# Reading a Nanobody Interface on FliT, Swap by Swap

Target sequence (FliT): MSTSDRLDTLLRLGRQIREAAQAEEWDRATDLVTRRTKAFQKIGDEGEEGTSPSDMDRRKLQALFAQNESLAELFRCRRDEIEDELAQIGSLRRAQSSYRENSTESGALHDDLTG

Starting nanobody sequence: QVQLQESGGGLVQAGGSLRLSCAASGNVIRIGYAGWYRQAPGKERELVASIFSNGGTDYADSVKGRFTISRDNAKNTVYLQMNSLKPEDTAVYYCAAMIRDADGPVNPADLPPNYWGQGTQVTVSS

Structure prediction before any mutation:
């Protein structure tokens, strides 16, 4: 497989990762990341001596670098959103617990079934 | 953890020369690609030169014949020799590489295998 073909494969996988992430299919996105990482490592294993890269390969490498940066930002933004949502849920649960504590019945009418 | 560290930037008069270095540290298997990018104030970052594992190189038209990218695999270092510098070469220069950790990915969701230096300022005075 030529360098150009491997770059095309990586770019296609990157688009699939973006599509999965935008659809909030995070398990599929993570699986695609794993596939892309393995495909990326194969580029580094080939000894293609004496071959000069074409202008098209340079453009594909620029696109691949930009795609990598865009995907990293996408995942970072999603993790920030999840952290904000979890913090909000935690605040709601603390408010609900305070409300329940104010409405807790006095009296110790419960079976002491020690388990 | 792989890290890239740049050096060699500075102030130089037009017509002068500088040599930038980008050393990779950590347990590195190079992936066969490294490049130098630059970003001038108010402009988008652009690829200046790239080098492949097979020794192939490529240059932006604006620097052909003046800049030379090279590497020393034993030192995991990439160089950019910049000759005949012009004021329009003034920018922050960043090295970048796609690098494989020798131990493989620590986290299966690791994204992406891009590594960047911090940038080094090159200023060319008239």
């Amino acid at each position: 497989m030529s360098t150009s073909d491997r770059l095309d494969t990586l770019l296609r996988l990157g688009r699939q990762i973006r599509e999965a992430a935008q659809a909030e299919e995070w398990d599929r996105a993570t699986d695609l990341v794993t596939r892309r990482t393995k495909a990326f490592q194969k580029i580094g294993d080939e000894g293609e001596e004496g071959t000069s890269p074409s202008d098209m390969d340079r453009r594909k490498l620029q696109a691949l670098f930009a795609q990598n940066e865009s995907l990293a930002e996408l995942f970072r933004c999603r993790r920030d959103e999840i952290e904000d949502e979890l913090a909000q849920i935690g605040s709601l649960r603390r408010a609900q617990s305070s409300y329940r504590e104010n409405s807790t019945e006095s009296g110790a009418l419960h079976d002491d079934l020690t388990g | 953890q792989v890290q890239l560290q740049e050096s060699g930037g500075g102030l130089v008069q037009a017509g002068g020369s500088l040599r930038l270095s980008c050393a990779a540290s950590g347990n590195v298997i190079r992936i066969g690609y490294a490049g130098w990018y630059r970003q001038a104030p108010g402009k988008e970052r652009e690829l200046v030169a790239s080098i492949f594992s097979n020794g192939g190189t490529d240059y932006a038209d604006s620097v052909k014949g003046r800049f030379t990218i090279s590497r020393d695999n034993a030192k995991n270092t990439v160089y950019l020799q910049m000759n005949s510098l012009k004021p329009e070469d003034t920018a922050v220069y960043y090295c970048a590489a796609m690098i494989r950790d020798a131990d493989g990915p620590v986290n299966p969701a690791d994204l992406p295998p891009n590594y960047w230096g911090q940038g080094t300022q090159v200023t060319v005075s008239s």

The target is FliT, a flagellar protein from unclassified Bacteroidota; the sequence shown may be just one of its domains. The binder is a nanobody, numbered sequentially along its chain rather than by an antibody scheme. Every structure and binding effect described here is a computer prediction; none has been measured in a laboratory.

The site on the target is mostly helical. Its greasy center includes V33, F40, L61, L64, F65 and F75, and polar or charged residues surround it: D45, R58, N68 and E69.

The starting nanobody meets this surface with all three CDR loops. In CDR1, Y33 covers the target's L61 and F65. In CDR2, F52 lies on P53 and L61, while D58 forms a salt bridge with R58. The long CDR3 supplies M98, R100, L111 and N114, among others.

Each variant below is compared with the parent sequence, meaning the best design so far. Swaps enter the parent only when the variant is predicted to improve on it.

## Y33R and L111V

The first variant changes two greasy contacts. Y33, in CDR1, covers the target's L61 and F65; L111, in CDR3, sits against V33 and F75. Y33R brings in a positive charge, and L111V shortens a side chain.

Together, the swaps are predicted to destabilize the complex strongly, so the parent sequence stays as it is. The model gives no reliable placement for either new residue. A charge facing greasy L61 and F65 is a plausible problem, but the pair can't be separated.

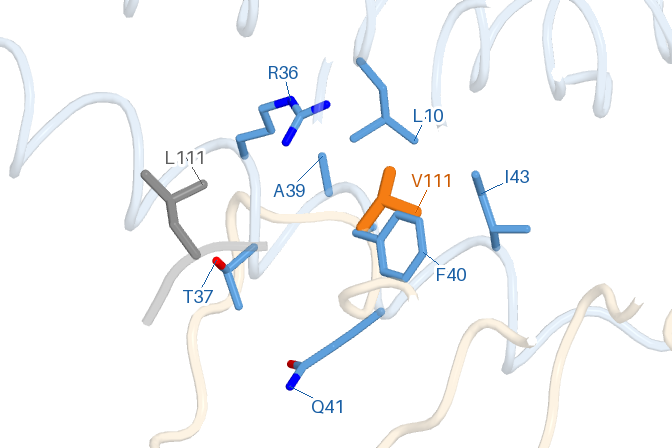
The L111V swap laid onto the earlier design's pose, with the old side chain in gray, the new one in orange and target residues, including R36, T37 and F40, in blue. The close-ups each come from a single predicted structure, whose polar contacts are dashed; the description keeps to bonds found in a majority of the models.

## L111D and P112R

Both swaps fall in CDR3. L111 again starts against the target's V33 and F75, and its neighbor P112 only grazes N68. L111D puts a negative charge in the greasy spot; P112R replaces a compact proline with a long, positive side chain.

Predicted affinity decreases sharply, and the parent sequence is kept. No trustworthy new contacts can be read. Placing aspartate's charge among greasy residues probably costs binding, though P112R may share the blame.

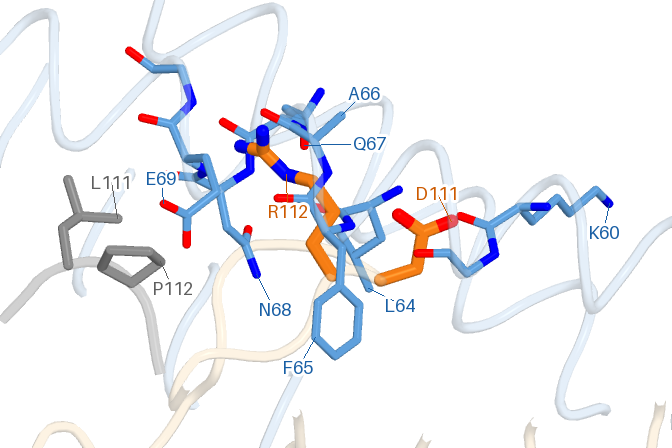
L111D and P112R laid onto the earlier design's pose, near target residues L64, F65 and N68.

## Y33I

This swap tests the CDR1 tyrosine alone. Y33 rests on the target's L61 and F65, and isoleucine stays greasy but lacks the aromatic ring.

The variant is predicted to destabilize the complex, less severely than the two before it, and Y33 remains in the parent sequence. The placement of I33 is uncertain. Losing the broad ring that faces F65 is one likely reason.

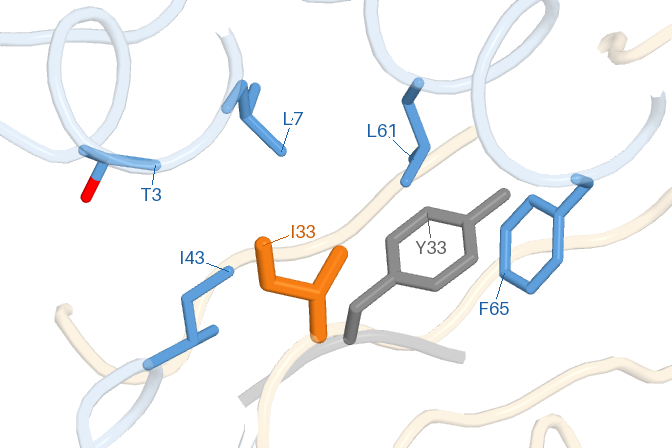
The Y33I swap, with target residues I43, L61 and F65 nearby.

## G32L and R100I

G32, in CDR1, has no lasting contact with the target. R100, in CDR3, does a lot: it lies against Q41, hydrogen-bonds to that residue's backbone and forms a salt bridge with D45. G32L adds a greasy side chain, while R100I gives up a charge.

The pair is predicted to stabilize the complex, and both swaps join the parent sequence. L32 now reaches the target's I43, and I100 keeps its contact with Q41 but loses the polar links. Elsewhere, the binder's P105 meets T37 and its D110 forms a salt bridge with R79. Added greasy contact may outweigh the lost salt bridge, but neither swap can claim the gain alone.

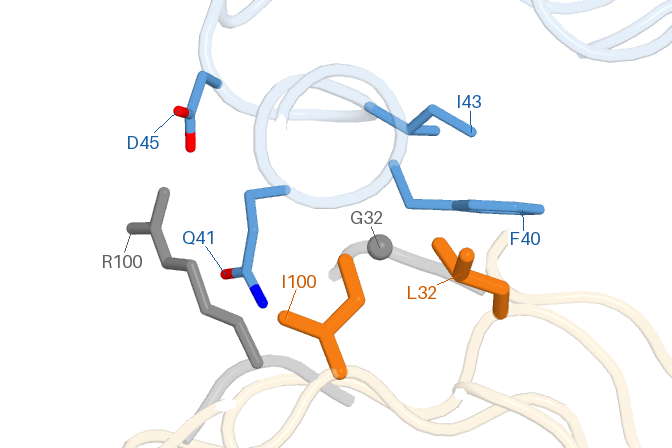
The G32L and R100I swaps beside target residues F40, Q41, I43 and D45.

## M98L

M98 sits in CDR3, against the target's L64 and F65. Leucine is also greasy, but shorter and branched.

Predicted affinity increases, and L98 enters the parent sequence. It contacts the target's F40 and L64, while the binder's L32 and I100 now touch F40 too. A compact greasy side chain may simply suit this patch better.

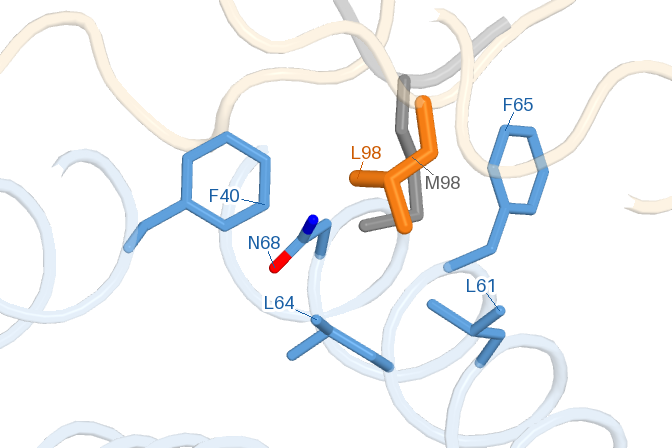
The M98L swap among target residues F40, L61, L64 and F65.

## F52I

F52, in CDR2, contacts the target's R58, L61 and Q62. Isoleucine is smaller and not aromatic.

Predicted affinity is essentially unchanged, so F52 stays in the parent sequence. I52 keeps R58 and L61 but loses Q62, which the binder's Y33 now covers. That compensation may explain the even result.

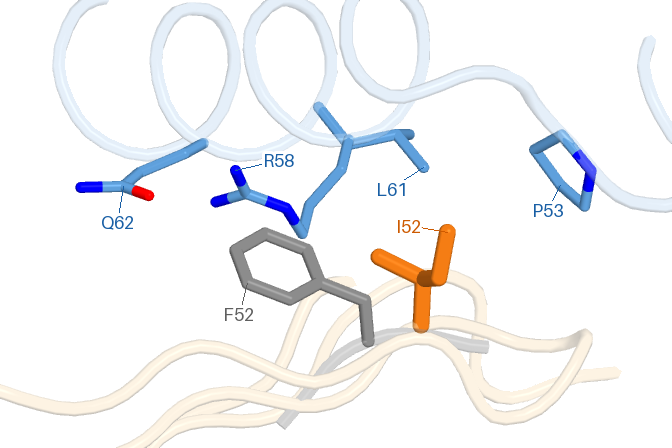
The F52I swap near target residues P53, R58, L61 and Q62.

## G56I and P112L

G56, in CDR2, just brushes the target's R58. P112, in CDR3, rests against N68 and A72. Both swaps install larger greasy side chains.

The variant is predicted to destabilize the complex strongly, and the parent sequence does not change. Neither new side chain has a dependable position, so the contacts can't show which swap does the harm.

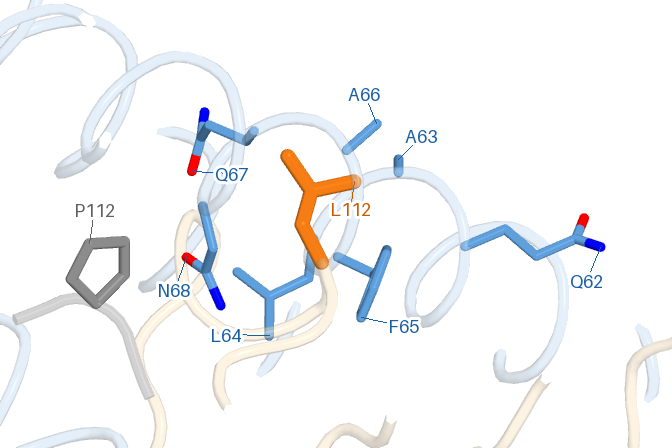
The P112L swap laid onto the earlier design's pose, near target residues L64, F65 and N68.

## F52I and G56I

Here F52I returns, joined by G56I. Both positions are in CDR2: F52 lies over the target's R58, L61 and Q62, and G56 offers R58 almost nothing.

This pair is predicted to stabilize the complex, and both swaps enter the parent sequence. I52 holds R58 and L61, while I56 gains contact with S54, D55 and R58. Since F52I alone leaves the same parent level, the improvement seems to depend on filling position 56, at least with I52 beside it.

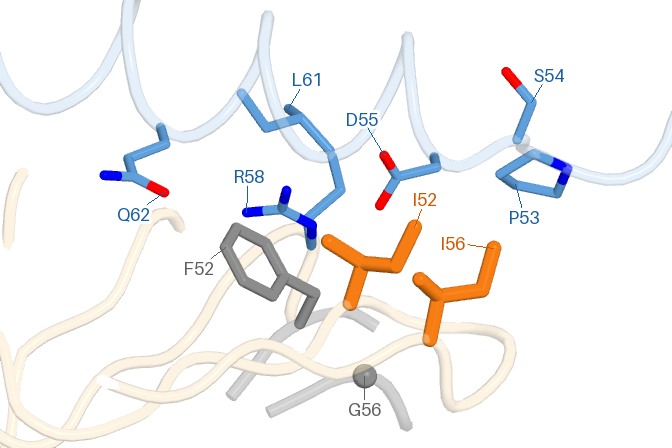
The F52I and G56I swaps beside target residues S54, D55, R58 and L61.

## P112L

P112L now appears by itself. In the current parent sequence, this CDR3 proline lightly touches the target's R36, T37 and N68.

Predicted affinity falls steeply, and the proline stays. The swap can therefore do great damage without a partner. No reliable contacts explain why; leucine's greater flexibility compared with proline is only a possibility.

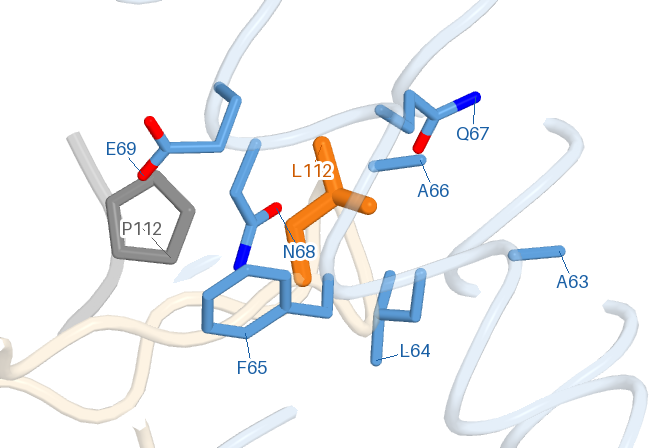
The P112L swap laid onto the earlier design's pose, near target residues F65, N68 and E69.

## D110V and P113V

Both residues are in CDR3. The backbone of D110 hydrogen-bonds to the target's T37, while P113 has no lasting contact. Valine replaces each.

The complex is predicted to be strongly destabilized, and the parent sequence stands. The binder shifts on the target: V110 loses the bond to T37, and L32 lets go of I43 and L61. R30 gains a salt bridge with D45, evidently too little to compensate. The two swaps can't be told apart.

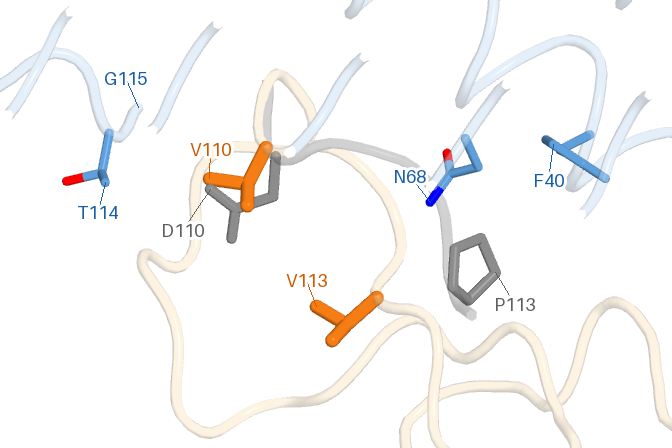
The D110V and P113V swaps, with target residues F40, N68, T114 and G115.

## S53E and I99M

S53, in CDR2, skims the target's P53, and I99, in CDR3, skims F40. One swap adds a negative charge; the other exchanges one greasy side chain for another.

Predicted affinity hardly moves, and neither swap is adopted. E53 has no lasting contact, and M99 touches F40 as lightly as I99 did. Little contact before or after fits the small effect.

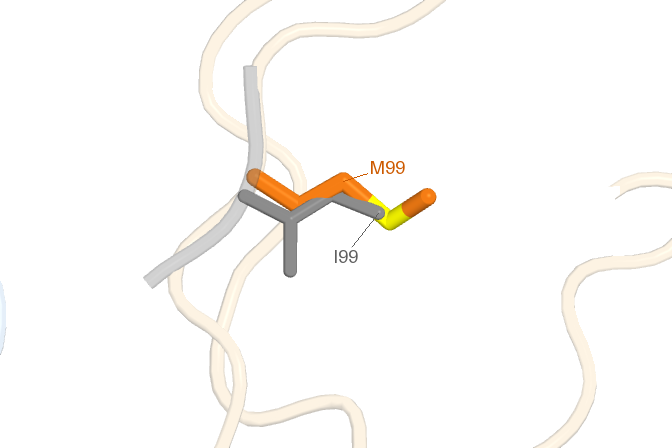
The I99M swap, with no target residue close enough to be drawn.

## R30N and A97M

R30, in CDR1, lightly meets the target's I43 and G44. A97, in CDR3, lightly meets F65. R30N removes a positive charge, and A97M lengthens a small side chain.

The pair is predicted to destabilize the complex strongly, leaving the parent sequence in place. Neither new residue is placed with confidence. Such slight starting contacts don't account for so large a loss, and its source remains open.

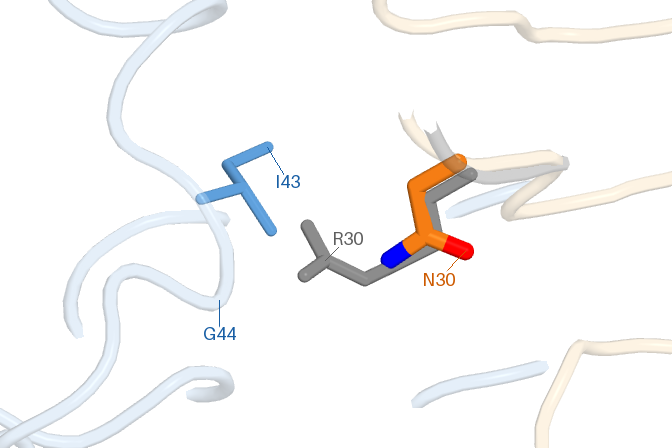
The R30N swap laid onto the earlier design's pose, near target residues I43 and G44.

## A96N and P108H

A96, in CDR3, sits against the target's F65. P108, in the same loop, makes slight contact with V33, T34 and T37. Asparagine and histidine make both positions larger and more polar.

Predicted affinity drops sharply, and both original residues are retained. The new positions are unreliable. A polar side chain facing F65 is a plausible cost, but P108H may contribute as well.

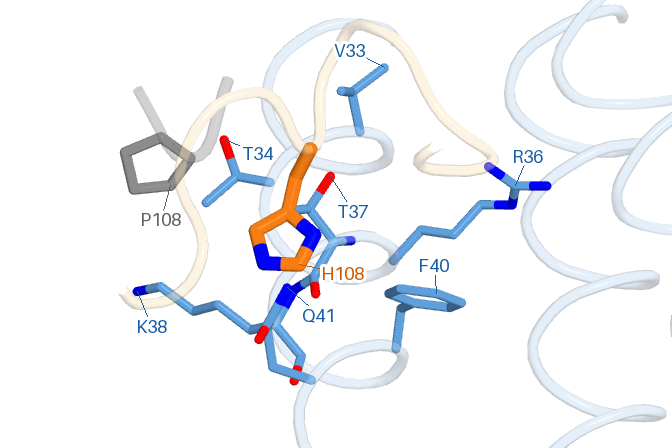
The P108H swap laid onto the earlier design's pose, near target residues V33, T34, T37 and F40.

## I52F and N114F

I52F restores the original CDR2 phenylalanine, in place of an isoleucine that rests on the target's R58 and L61. N114, in CDR3, is a polar anchor: its side chain hydrogen-bonds to the backbone of F65 and to N68 and E69. N114F replaces it with a greasy ring.

The variant is predicted to be far less stable as a complex, and the parent sequence holds. F52 reaches P53 and L61, and F114 spreads over R36, F40, L64, F65 and N68. More greasy contact does not rescue the design. Phenylalanine's side chain can't replace the lost hydrogen bonds, a likely factor, although I52F changes at the same time.

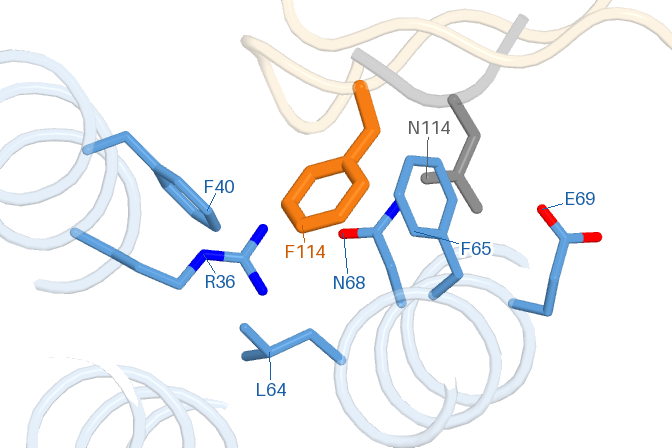
The N114F swap among target residues R36, F40, F65, N68 and E69.

## I56V and D101E

I56, in CDR2, contacts the target's S54, D55 and R58. D101, in CDR3, comes only lightly against Q41. Each swap preserves the chemistry: valine is slightly smaller, glutamate slightly longer.

Predicted affinity stays level, and the parent sequence is unchanged. V56 touches P53, S54 and R58, and E101 still only skims Q41. Similar side chains making similar contacts fit this result.

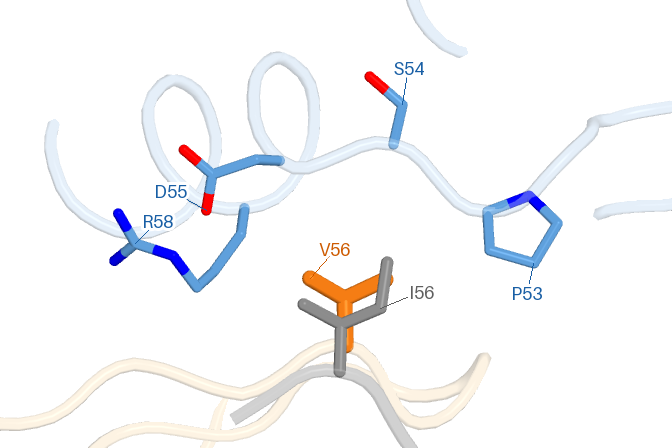
The I56V swap beside target residues P53, S54, D55 and R58.

## Y33I and P112L

Two familiar swaps now meet. Y33, in CDR1, covers the target's L61, Q62 and F65; P112, in CDR3, grazes R36, T37 and N68.

The pair shows no clear change in predicted affinity, so neither swap is carried forward. I33 keeps L61 and Q62 but loses F65, while L112 settles against F40 and N68. This sits awkwardly beside the steep predicted loss for P112L alone, and the contacts don't resolve the difference.

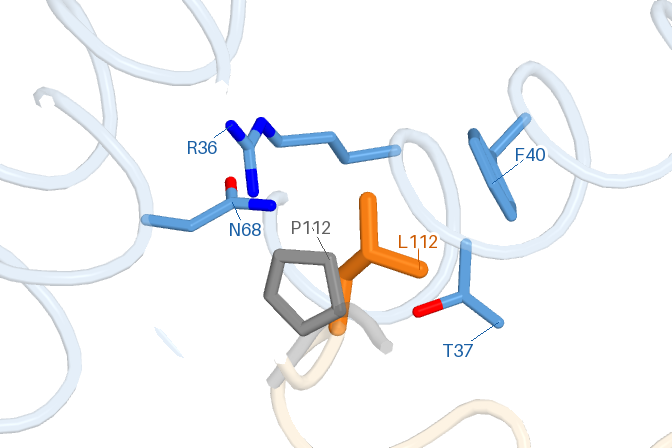
The P112L swap near target residues R36, T37, F40 and N68.

## S53E

S53E stands alone this time. The CDR2 serine only skims the target's P53.

The swap is predicted to be neutral, and serine stays. E53 finds no lasting contact, consistent with a position at the edge of the interface.

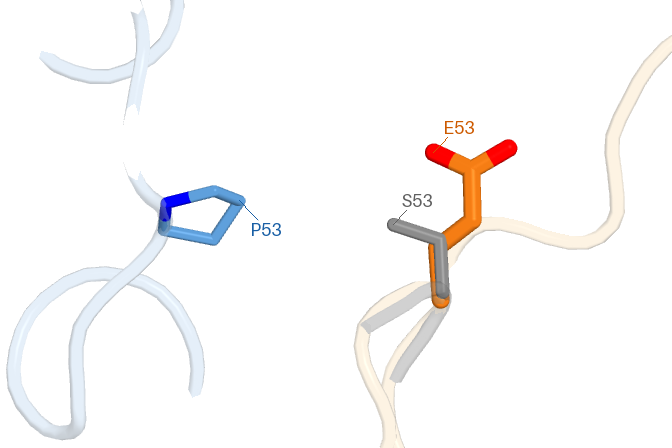
The S53E swap near target residue P53.

## L111F

L111, in CDR3, now contacts the target's V33, L71, A72 and F75. Phenylalanine is greasy too, but larger.

The variant is predicted to destabilize the complex strongly, and L111 remains. F111 has no dependable placement. Its extra bulk may not fit where leucine does.

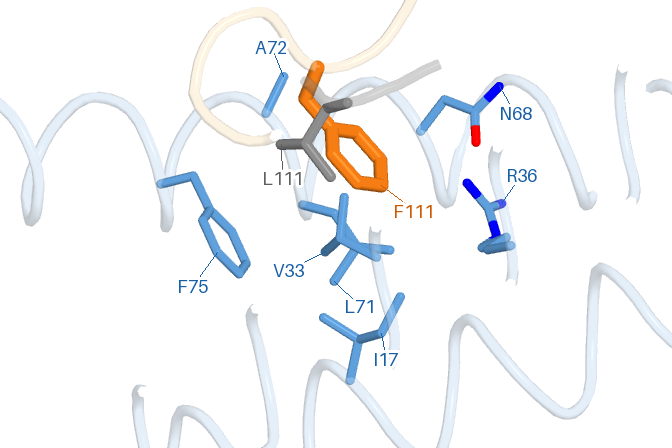
The L111F swap near target residues V33, L71, A72 and F75.

## The Final Design

The best design overall carries G32L, F52I, G56I, M98L and R100I. Its predicted affinity is far higher than the starting design's, though confidence in the modelled interface is only moderate.

Final nanobody sequence: QVQLQESGGGLVQAGGSLRLSCAASGNVIRILYAGWYRQAPGKERELVASIISNGITDYADSVKGRFTISRDNAKNTVYLQMNSLKPEDTAVYYCAALIIDADGPVNPADLPPNYWGQGTQVTVSS

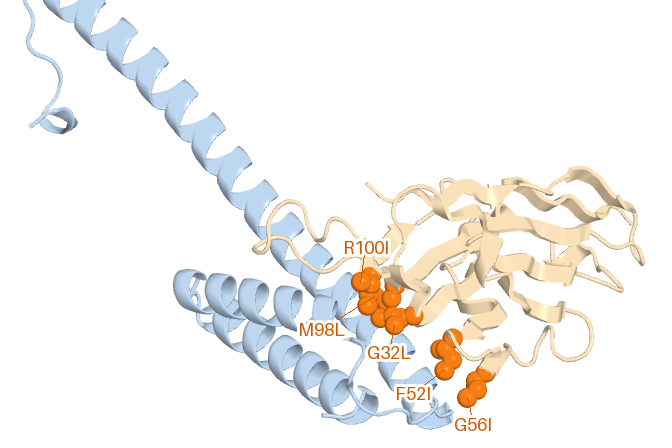
The whole final complex, with the target in pale blue, the binder in pale orange and the side chains that differ from the start as orange spheres.

## What This Target Wants from a Binder

The predictions favor a greasy core with a few well-placed polar anchors. Binder positions 32, 98 and 100 suit leucine, leucine and isoleucine, which gather around the target's F40 and its neighbors I43, L61, L64 and F65. The evidence is cleanest for L98, since L32 and I100 arrive together.

In CDR2, I52 covers R58 and L61, and a branched greasy residue at 56 fills space beside S54 and R58; valine there looks about as good as isoleucine, though it was tried alongside D101E. D58 keeps its salt bridge with R58 throughout the final interface.

Position 111 favors leucine. Phenylalanine alone is predicted to be very costly, and valine and aspartate appear only in poor pairs. Y33 is the safer choice at its position, because isoleucine alone is predicted to weaken binding, even if it looks neutral beside P112L. N114 is best left as a polar anchor to F65, N68 and E69, with the caution that its replacement was tested only in a pair.

The predictions advise against placing charge in the greasy center, enlarging L111, or changing P112 without a compensating swap. A96, P108, D110 and P113 also deserve care, as do R30 and A97, although their separate effects are unknown. S53 tolerates glutamate but gains nothing from it: a swap at the edge is unlikely to help unless it creates a lasting contact.